# Shaping a nanobody against ribosomal protein uL14c

The target, large ribosomal subunit protein uL14c from Psilotum nudum: MIQPQSYLKVTDNSGARKLMCIRILGTNNCKYANTGDTIIAVVKESVPNMPVKKSEIVRAVIVRTRKEMKRDNGIIIRFDDNAAVVINREGNLKGTRVHGPVDRELWKKNFTKIVSLAPEAF

The starting binder, a 120-residue nanobody: DVQLVESGGGLVQPGGSLRLSCAASGDISSDFLVGWYRQAPGKQRELVATIIDDTNIFYADSVKGRFTISRDNAKNTVYLQMNSLRPEDTAVYYCNADNIESTSDDGDYWGQGTLVTVSS

Predicted starting complex, target first:
């Protein structure tokens, strides 16, 4: 479960590598974030000479989680880590590539660009 | 509209203390992520500390344990208490207020900055 102080891997080419969640956007009734939720995070690790810097505050969309999720066909899916991609305030990706698998439930939540850039969706 | 005015900067000796204030002209309720940033000459602006919801506070590693951010909602003001100041803390300090629920660029406000100089 993702909450403030949780760490997430960054799976895009924005320059961020690791994020720490500060706040979950869009609801005060849920203490945890899931795939498709937007968070405010601080960049804990970054690639040198890229636009996104260590200690920068960014917005990010969760693209996969370790939490088990039951799909419509009864199959239970979980990922090996929690990961996110970095977005701007308008909701557009800062990166141009997404690495590794994303949760295909993002398609249902209208994150079609993220899914289209990912090598796999499960 | 939100306007931010920083104050409290000045010249201080190493080991000294200063308290910065960020007074807002508009409501900076719990929907705002308020932060202090600093920019030393020739360097990029860096995050120092942030506060949202009185309970979600982050400090940069370089200031953790020395600086304290706080909010006074009645005065619509955010403070940065800076203790055990070092020469490397010398910079212009900027207040930022970001309406985190806004989807447009006009939800992000900056002050004009206040100079802090730490020197013998």
């Amino acid at each position: 479960m993702i909450q403030p102080q949780s760490y997430l891997k960054v799976t895009d080419n924005s320059g961020a590598r690791k994020l720490m969640c500060i706040r979950i956007l869009g609801t005060n009734n849920c203490k945890y974030a899931n795939t498709g939720d937007t968070i405010i995070a601080v960049v804990k690790e970054s690639v040198p000479n890229m636009p996104v810097k260590k200690s920068e505050i960014v917005r990010a969309v969760i693209v996969r989680t370790r939490k088990e999720m039951k799909r419509d066909n009864g199959i239970i899916i979980r990922f090996d880590d929690n990961a996110a991609v970095v977005i701007n305030r308008e909701g557009n990706l800062k990166g141009t590539r997404v690495h590794g698998p994303v949760d295909r439930e993002l398609w249902k939540k209208n994150f079609t660009k993220i899914v289209s850039l990912a090598p796999e969706a499960f | 509209d939100v306007q931010l005015v920083e104050s409290g900067g000045g010249l201080v000796q190493p080991g000294g203390s200063l308290r910065l204030s960020c007074a807002a002209s508009g409501d900076i309720s719990s929907d705002f992520l308020v932060g202090w940033y600093r920019q030393a000459p020739g360097k990029q602006r860096e995050l120092v500390a942030t506060i949202i919801d009185d309970t979600n506070i982050f400090y940069a590693d370089s200031v953790k344990g020395r600086f304290t951010i706080s909010r006074d909602n009645a005065k619509n003001t955010v403070y940065l208490q800076m203790n055990s100041l070092r020469p490397e803390d010398t910079a212009v300090y900027y207040c930022n207020a970001d309406n985190i629920e806004s989807t447009s660029d006009d939800g992000d406000y900056w002050g004009q900055g206040t100079l802090v100089t730490v020197s013998s």

The site combines hydrophobic target residues, including I22, L25, I40, V42 and I57, with the positively charged R23, R59 and R89. The binder reaches it mainly through its CDR2 and CDR3 loops. Numbering runs sequentially along each chain, without an antibody scheme, and residues belong to the binder unless labelled as the target's.

All structures and binding outcomes here are computed predictions, with no experimental measurement behind them. Each round alters the current lead, the best design so far, and is compared with it.

## Charged and polar contacts

Round 1 combines D53->Y, N56->T and D105->K. In CDR2, D53 forms a salt bridge with target R23, and N56 grazes target P4 and I22. In CDR3, D105 lies near the like-charged target E90. The set seems, in the model, to help binding and becomes the current lead. Y53 has no steady contact, T56 rests against target I22, and K105 against target E90. Relief of charge repulsion plausibly offsets the lost salt bridge, though no substitution is isolated.

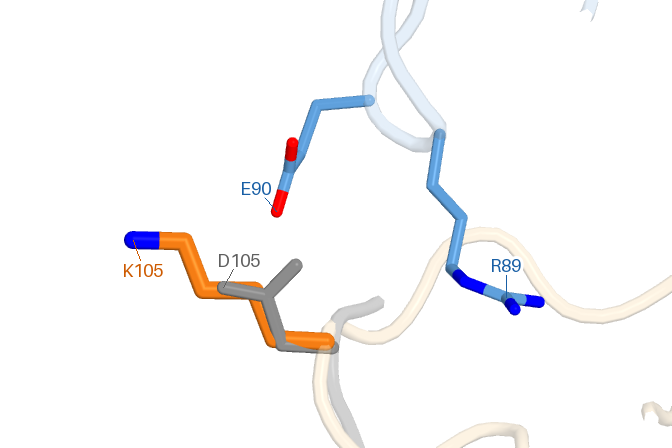
D105->K beside target R89 and E90, with the old side chain gray, the new one orange and target residues blue. Dashes in these pictures mark polar contacts in a single prediction; some don't hold up in repeat predictions, and the text doesn't count them.

Round 2 makes S30->Q, E101->L and D108->W. S30 in CDR1 has a backbone hydrogen bond with target R23, E101 bonds to the backbone of target G26, and D108 brushes target R89. The combination is a large predicted loss for binding and is dropped. No reliable complex emerges. Leucine cannot supply glutamate's hydrogen bond, and removing acidic groups may suit this arginine-rich surface poorly.

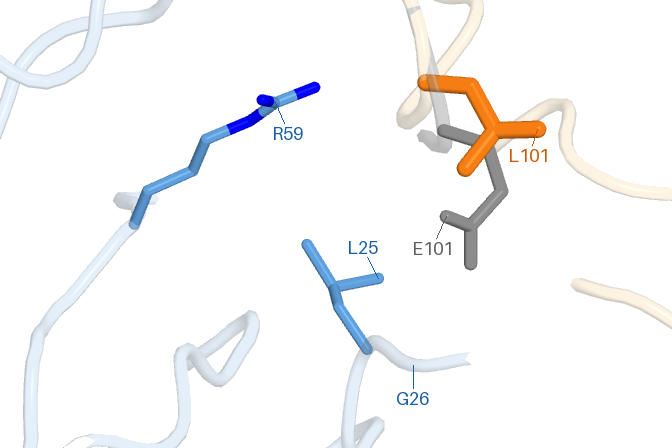
E101->L near target L25, G26 and R59.

Round 3 tries L33->Y, T56->V, E101->I and S102->Q. L33 in CDR1 lightly touches target I22, I40 and I57, while T56 lies against target I22. E101 bonds to target G26, and S102 has a backbone hydrogen bond with target R89. These changes are predicted to disfavor binding strongly, leaving no dependable pose. Losing E101 is again a suspect, as is fitting an aromatic ring at 33.

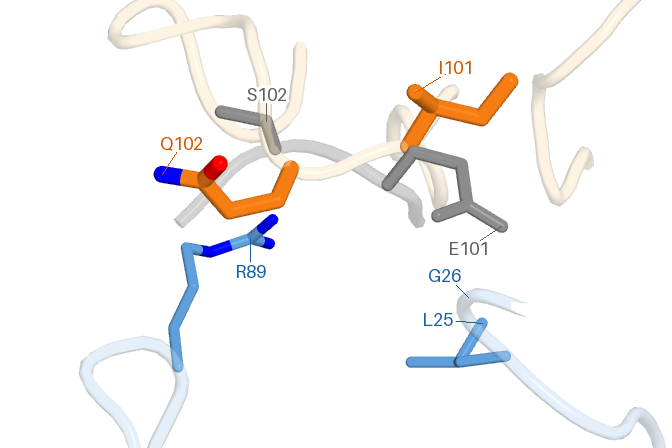
S102->Q and E101->I laid onto the earlier pose, with target L25, G26 and R89.

## Hydrophobic packing and the arginines beside it

Round 4 introduces I52->F, I100->L, S104->D and G107->I. I52 leans on target R23. I100 nestles among target R23, L25 and I40, with a backbone hydrogen bond to target R59. S104 has a backbone bond with target R89, which G107 only skims. In the prediction, the set seems to hurt binding badly, and the binder finds no clear placement. Added bulk at 52 or 107 could be responsible, and even leucine changes the shape at 100 by moving the branch point.

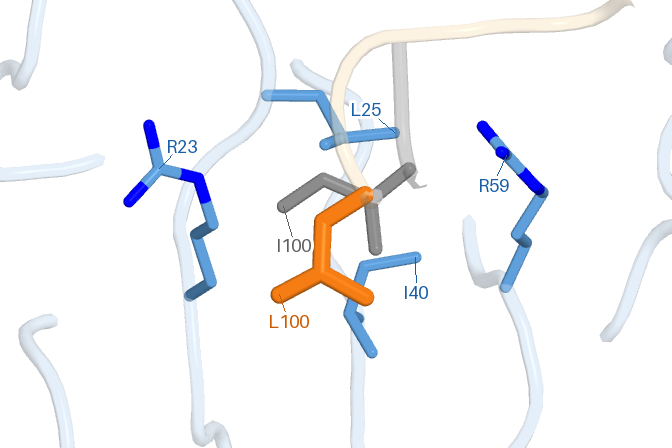
I100->L among target R23, L25, I40 and R59.

Round 5 pairs D98->Q with K105->E. D98 forms a salt bridge with target R89, and K105 lies against target E90. The pair is a large computed loss, with no trustworthy complex. Electrostatics offers a likely reason: glutamine cannot form the salt bridge, and glutamate puts negative charge back near target E90.

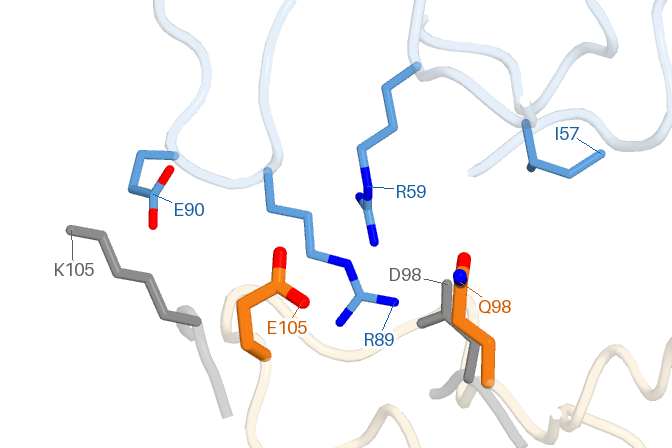
D98->Q and K105->E with target I57, R59, R89 and E90.

Round 6 makes F58->I, I100->T, S102->Q and G107->Y. F58 in CDR2 covers target V42, and I100 contacts target R23, L25, I40 and R59. S102 has its backbone bond with target R89, and G107 sits at that arginine's edge. Together they strongly disfavor modelled binding, and the pose becomes uncertain. Threonine brings a hydroxyl to a largely hydrophobic patch, while tyrosine may crowd the loop.

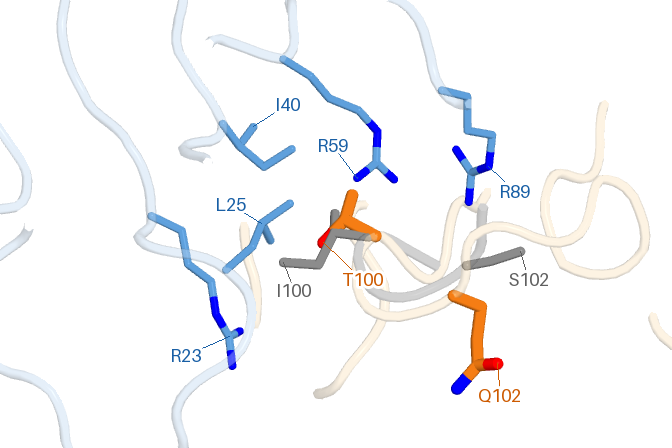
I100->T and S102->Q with target R23, L25, I40, R59 and R89.

Round 7 tests N99->I and S104->Y, both at CDR3 residues that have backbone hydrogen bonds with target R89. The pair seems to hurt predicted binding severely, giving no credible complex. Main-chain bonds can survive a substitution in principle, so these bulkier side chains may act by distorting the loop that presents them.

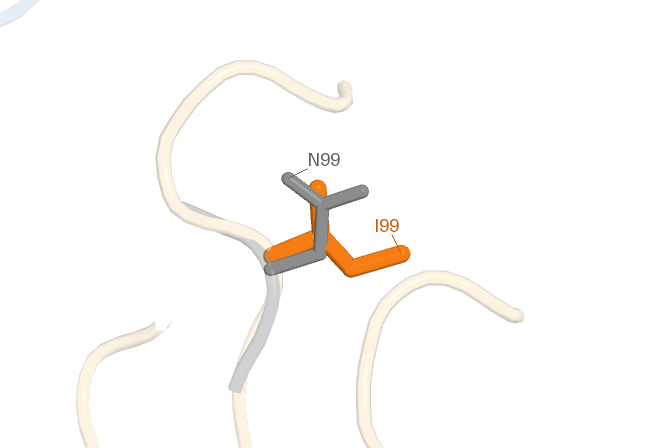
N99->I, with no target residue close enough to be drawn.

Round 8 combines L33->I, I52->F and T56->S. L33 grazes target I22, I40 and I57, I52 contacts target R23, and T56 contacts target I22. The result is a large expected loss for binding, without a well-defined pose. F52, shared with round 4, may be too big, although the altered branching at 33 and the missing methyl at 56 could also matter.

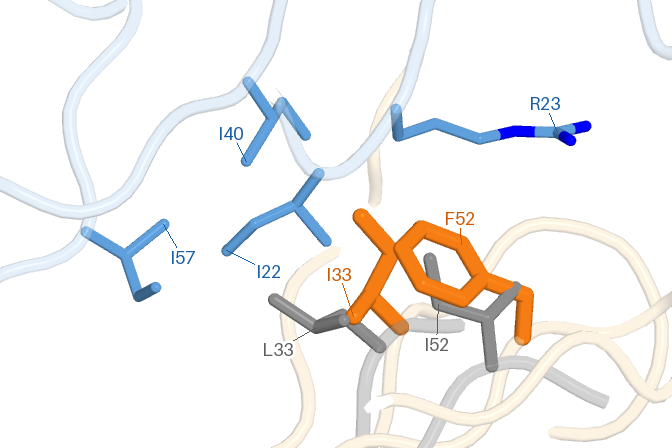
I52->F and L33->I facing target I22, R23, I40 and I57.

Round 9 makes D54->M, F58->G, I100->M and G107->D. D54 has no steady contact, F58 covers target V42, I100 meets target R23, L25, I40 and R59, and G107 skims target R89. The set has a roughly neutral influence on predicted binding, so the current lead stays. M54 remains free, G58 brushes target S55, M100 lies against target I40 and R59, and D107 gains a backbone bond with target R89.

The pose also shifts. L33 replaces framework residue L47 against target I57, Y53 reaches target I22, and N99 gains a backbone bond with target R59, while I52 leaves target R23. Gains and losses apparently balance.

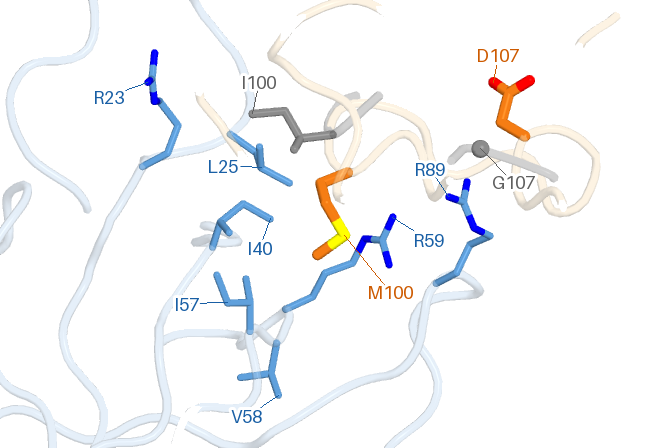
I100->M and G107->D with target residues including L25, I40, R59 and R89.

Round 10 pairs L33->F with I52->F. L33 lightly touches the target's isoleucines, and I52 rests on target R23. The modelling suggests serious harm to binding and cannot place the binder reliably. Every variant carrying F52 has fared this way, which hints at limited room, although that substitution never appears alone.

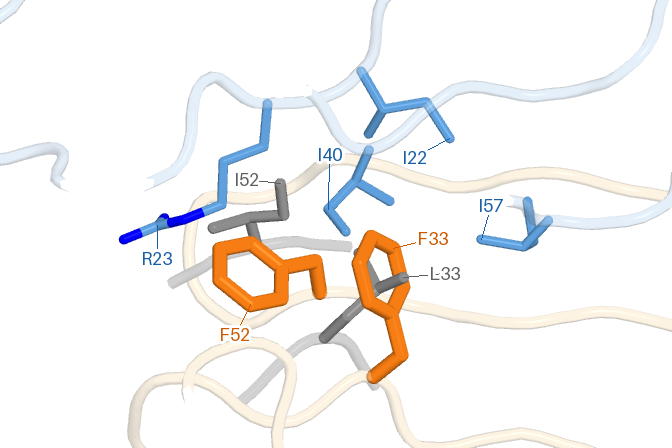
L33->F and I52->F near target I22, R23, I40 and I57.

## CDR3 and its CDR2 neighbors

Round 11 introduces T50->N, T103->D, G107->A and D108->N. T50 has no steady contact, T103 grazes target R89 and E90, and G107 and D108 brush target R89. The set is a predicted gain for binding and becomes the current lead. D103 forms a salt bridge with target R59, N50 and A107 lightly touch target I57 and R89 respectively, and N108 has no steady partner.

The binder shifts, so that D31 pairs with target R23, I52 moves from that arginine to target I57, and Y53 meets target I22. L47 leaves target I57, and F58 leaves target V42. Better charge pairing may explain the gain, but the credit belongs to the whole set.

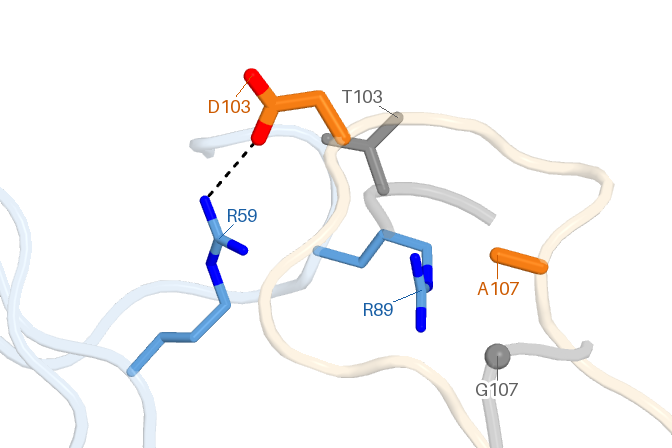
T103->D and G107->A beside target R59 and R89.

Round 12 tries L33->M, F58->P and D103->L. L33 now lies against target I57, F58 spans target K53, S55 and E56, and D103 pairs with target R59. These substitutions are computed to disfavor binding heavily, and no convincing pose remains. Leucine removes the charge pair, while proline, which lacks a backbone NH, may disturb the local fold.

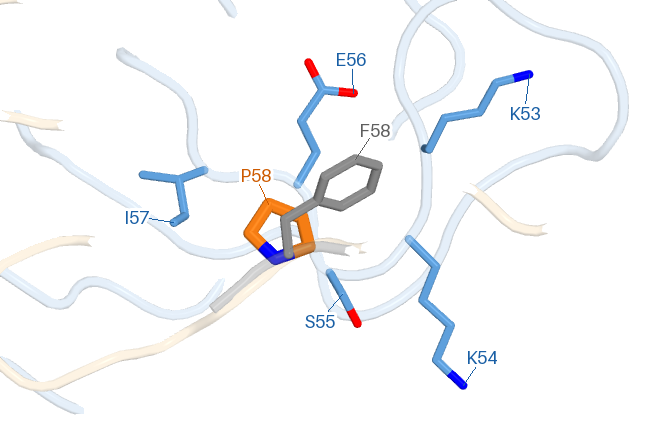
F58->P laid onto the earlier pose, along target K53 through I57.

Round 13 makes Y53->D, D98->R and D103->T. Y53 rests on target I22 and R23, while D98 and D103 form salt bridges with target R89 and R59 respectively. The set seems to hurt modelled binding greatly, leaving the complex unresolved. D53 and T103 both occur in earlier designs with defined poses, so suspicion falls on R98, a positive charge facing the target's arginines.

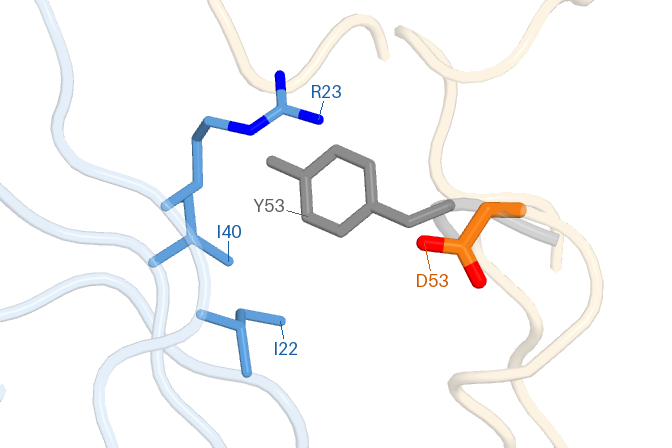
Y53->D laid onto the earlier pose, with target I22, R23 and I40.

Round 14 pairs I100->V with S104->G. I100 contacts target I40 and has a backbone bond with target R59, and S104 has one with target R89. The pair is a large predicted gain and becomes the current lead. V100 fits against target L25, I40 and R59, and G104 keeps the bond with target R89.

Elsewhere, Y53 reaches target I40, F58 reaches target I57, and D98 takes over the salt bridge to target R59 from D103. T56 leaves target I22, and E101 loses a salt bridge with target R23. Smaller side chains probably let CDR3 settle more snugly, though their separate effects are unknown.

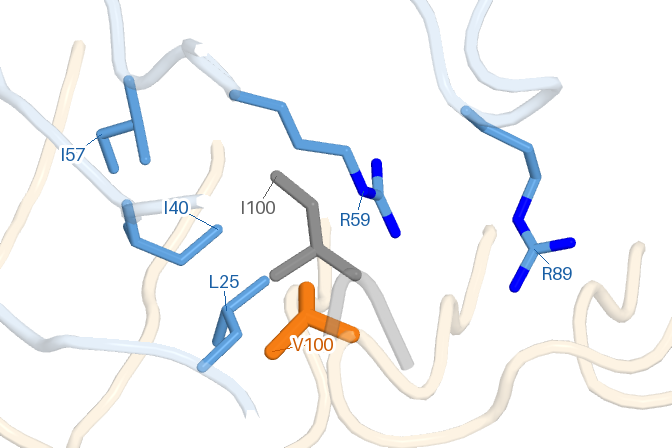
I100->V with target L25, I40, I57, R59 and R89.

Round 15 tests Y53->F and G104->M. Y53 lies across target I22, R23 and I40, and G104 has its backbone bond with target R89. The pair disfavors predicted binding and is not kept. F53 preserves the ring's contacts, but M104 only grazes target R89. N99 also loses its bond with that arginine, and E101 its packing against target L25. This points to methionine disturbing the loop, without excluding a role for tyrosine's hydroxyl.

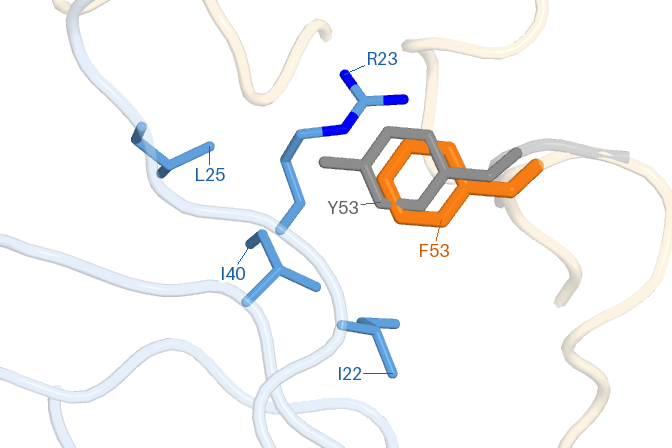
Y53->F against target I22, R23, L25 and I40.

Round 16 combines Y53->M, D98->R, V100->Y and E101->V. Y53 covers target I22, R23 and I40, and D98 pairs with target R59 and R89. V100 contacts target L25, I40 and R59, while E101 touches target L25 and bonds to target G26. The set seems to damage computed binding severely, yielding no reliable pose. Charge reversal, crowding at 100 and the lost hydrogen bond are all plausible causes.

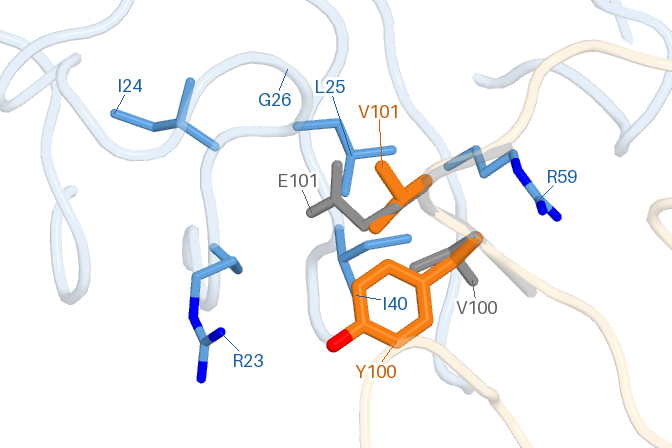
V100->Y and E101->V laid onto the earlier pose, with target residues including L25, G26, I40 and R59.

## What the target wants from a binder

The best design comes from round 14 and carries T50->N, D53->Y, N56->T, I100->V, T103->D, S104->G, D105->K, G107->A and D108->N. It is predicted to bind far better than the start, with moderate confidence in its interface.

Its sequence: DVQLVESGGGLVQPGGSLRLSCAASGDISSDFLVGWYRQAPGKQRELVANIIYDTTIFYADSVKGRFTISRDNAKNTVYLQMNSLRPEDTAVYYCNADNVESDGKDANYWGQGTLVTVSS

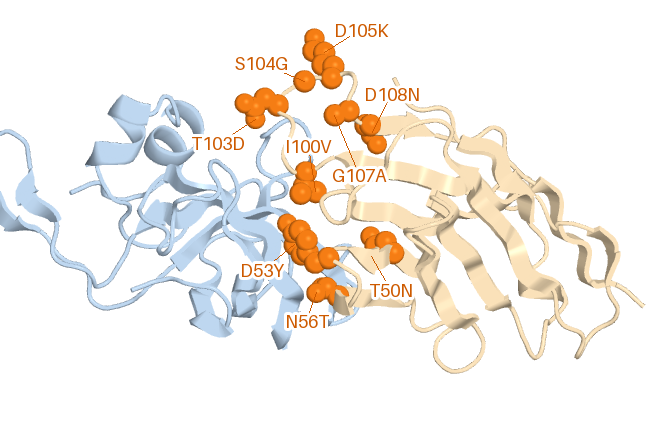
The final complex, with the target pale blue, the binder pale orange and side chains that differ from the start as orange spheres.

The predictions favor acidic partners for the target's arginines: D31 for target R23, and D98 for target R59 and R89. They favor a compact hydrophobic residue at 100 against target L25 and I40, and an aromatic ring at 53 across target I22, R23 and I40. L33, I52, T56 and F58 gather around target I57. In CDR3, N99 and a small residue at 104 support backbone bonds with target R89, N108 rests against it, and E101 bonds to target G26.

The predictions argue against removing or reversing the charge at 98, hydrophobic replacements for E101, aromatic rings at 33, 52 or 100, bulky residues at 104 or 107, and probably an acid at 105. Because every round changes several positions together, these preferences remain inferences from combinations.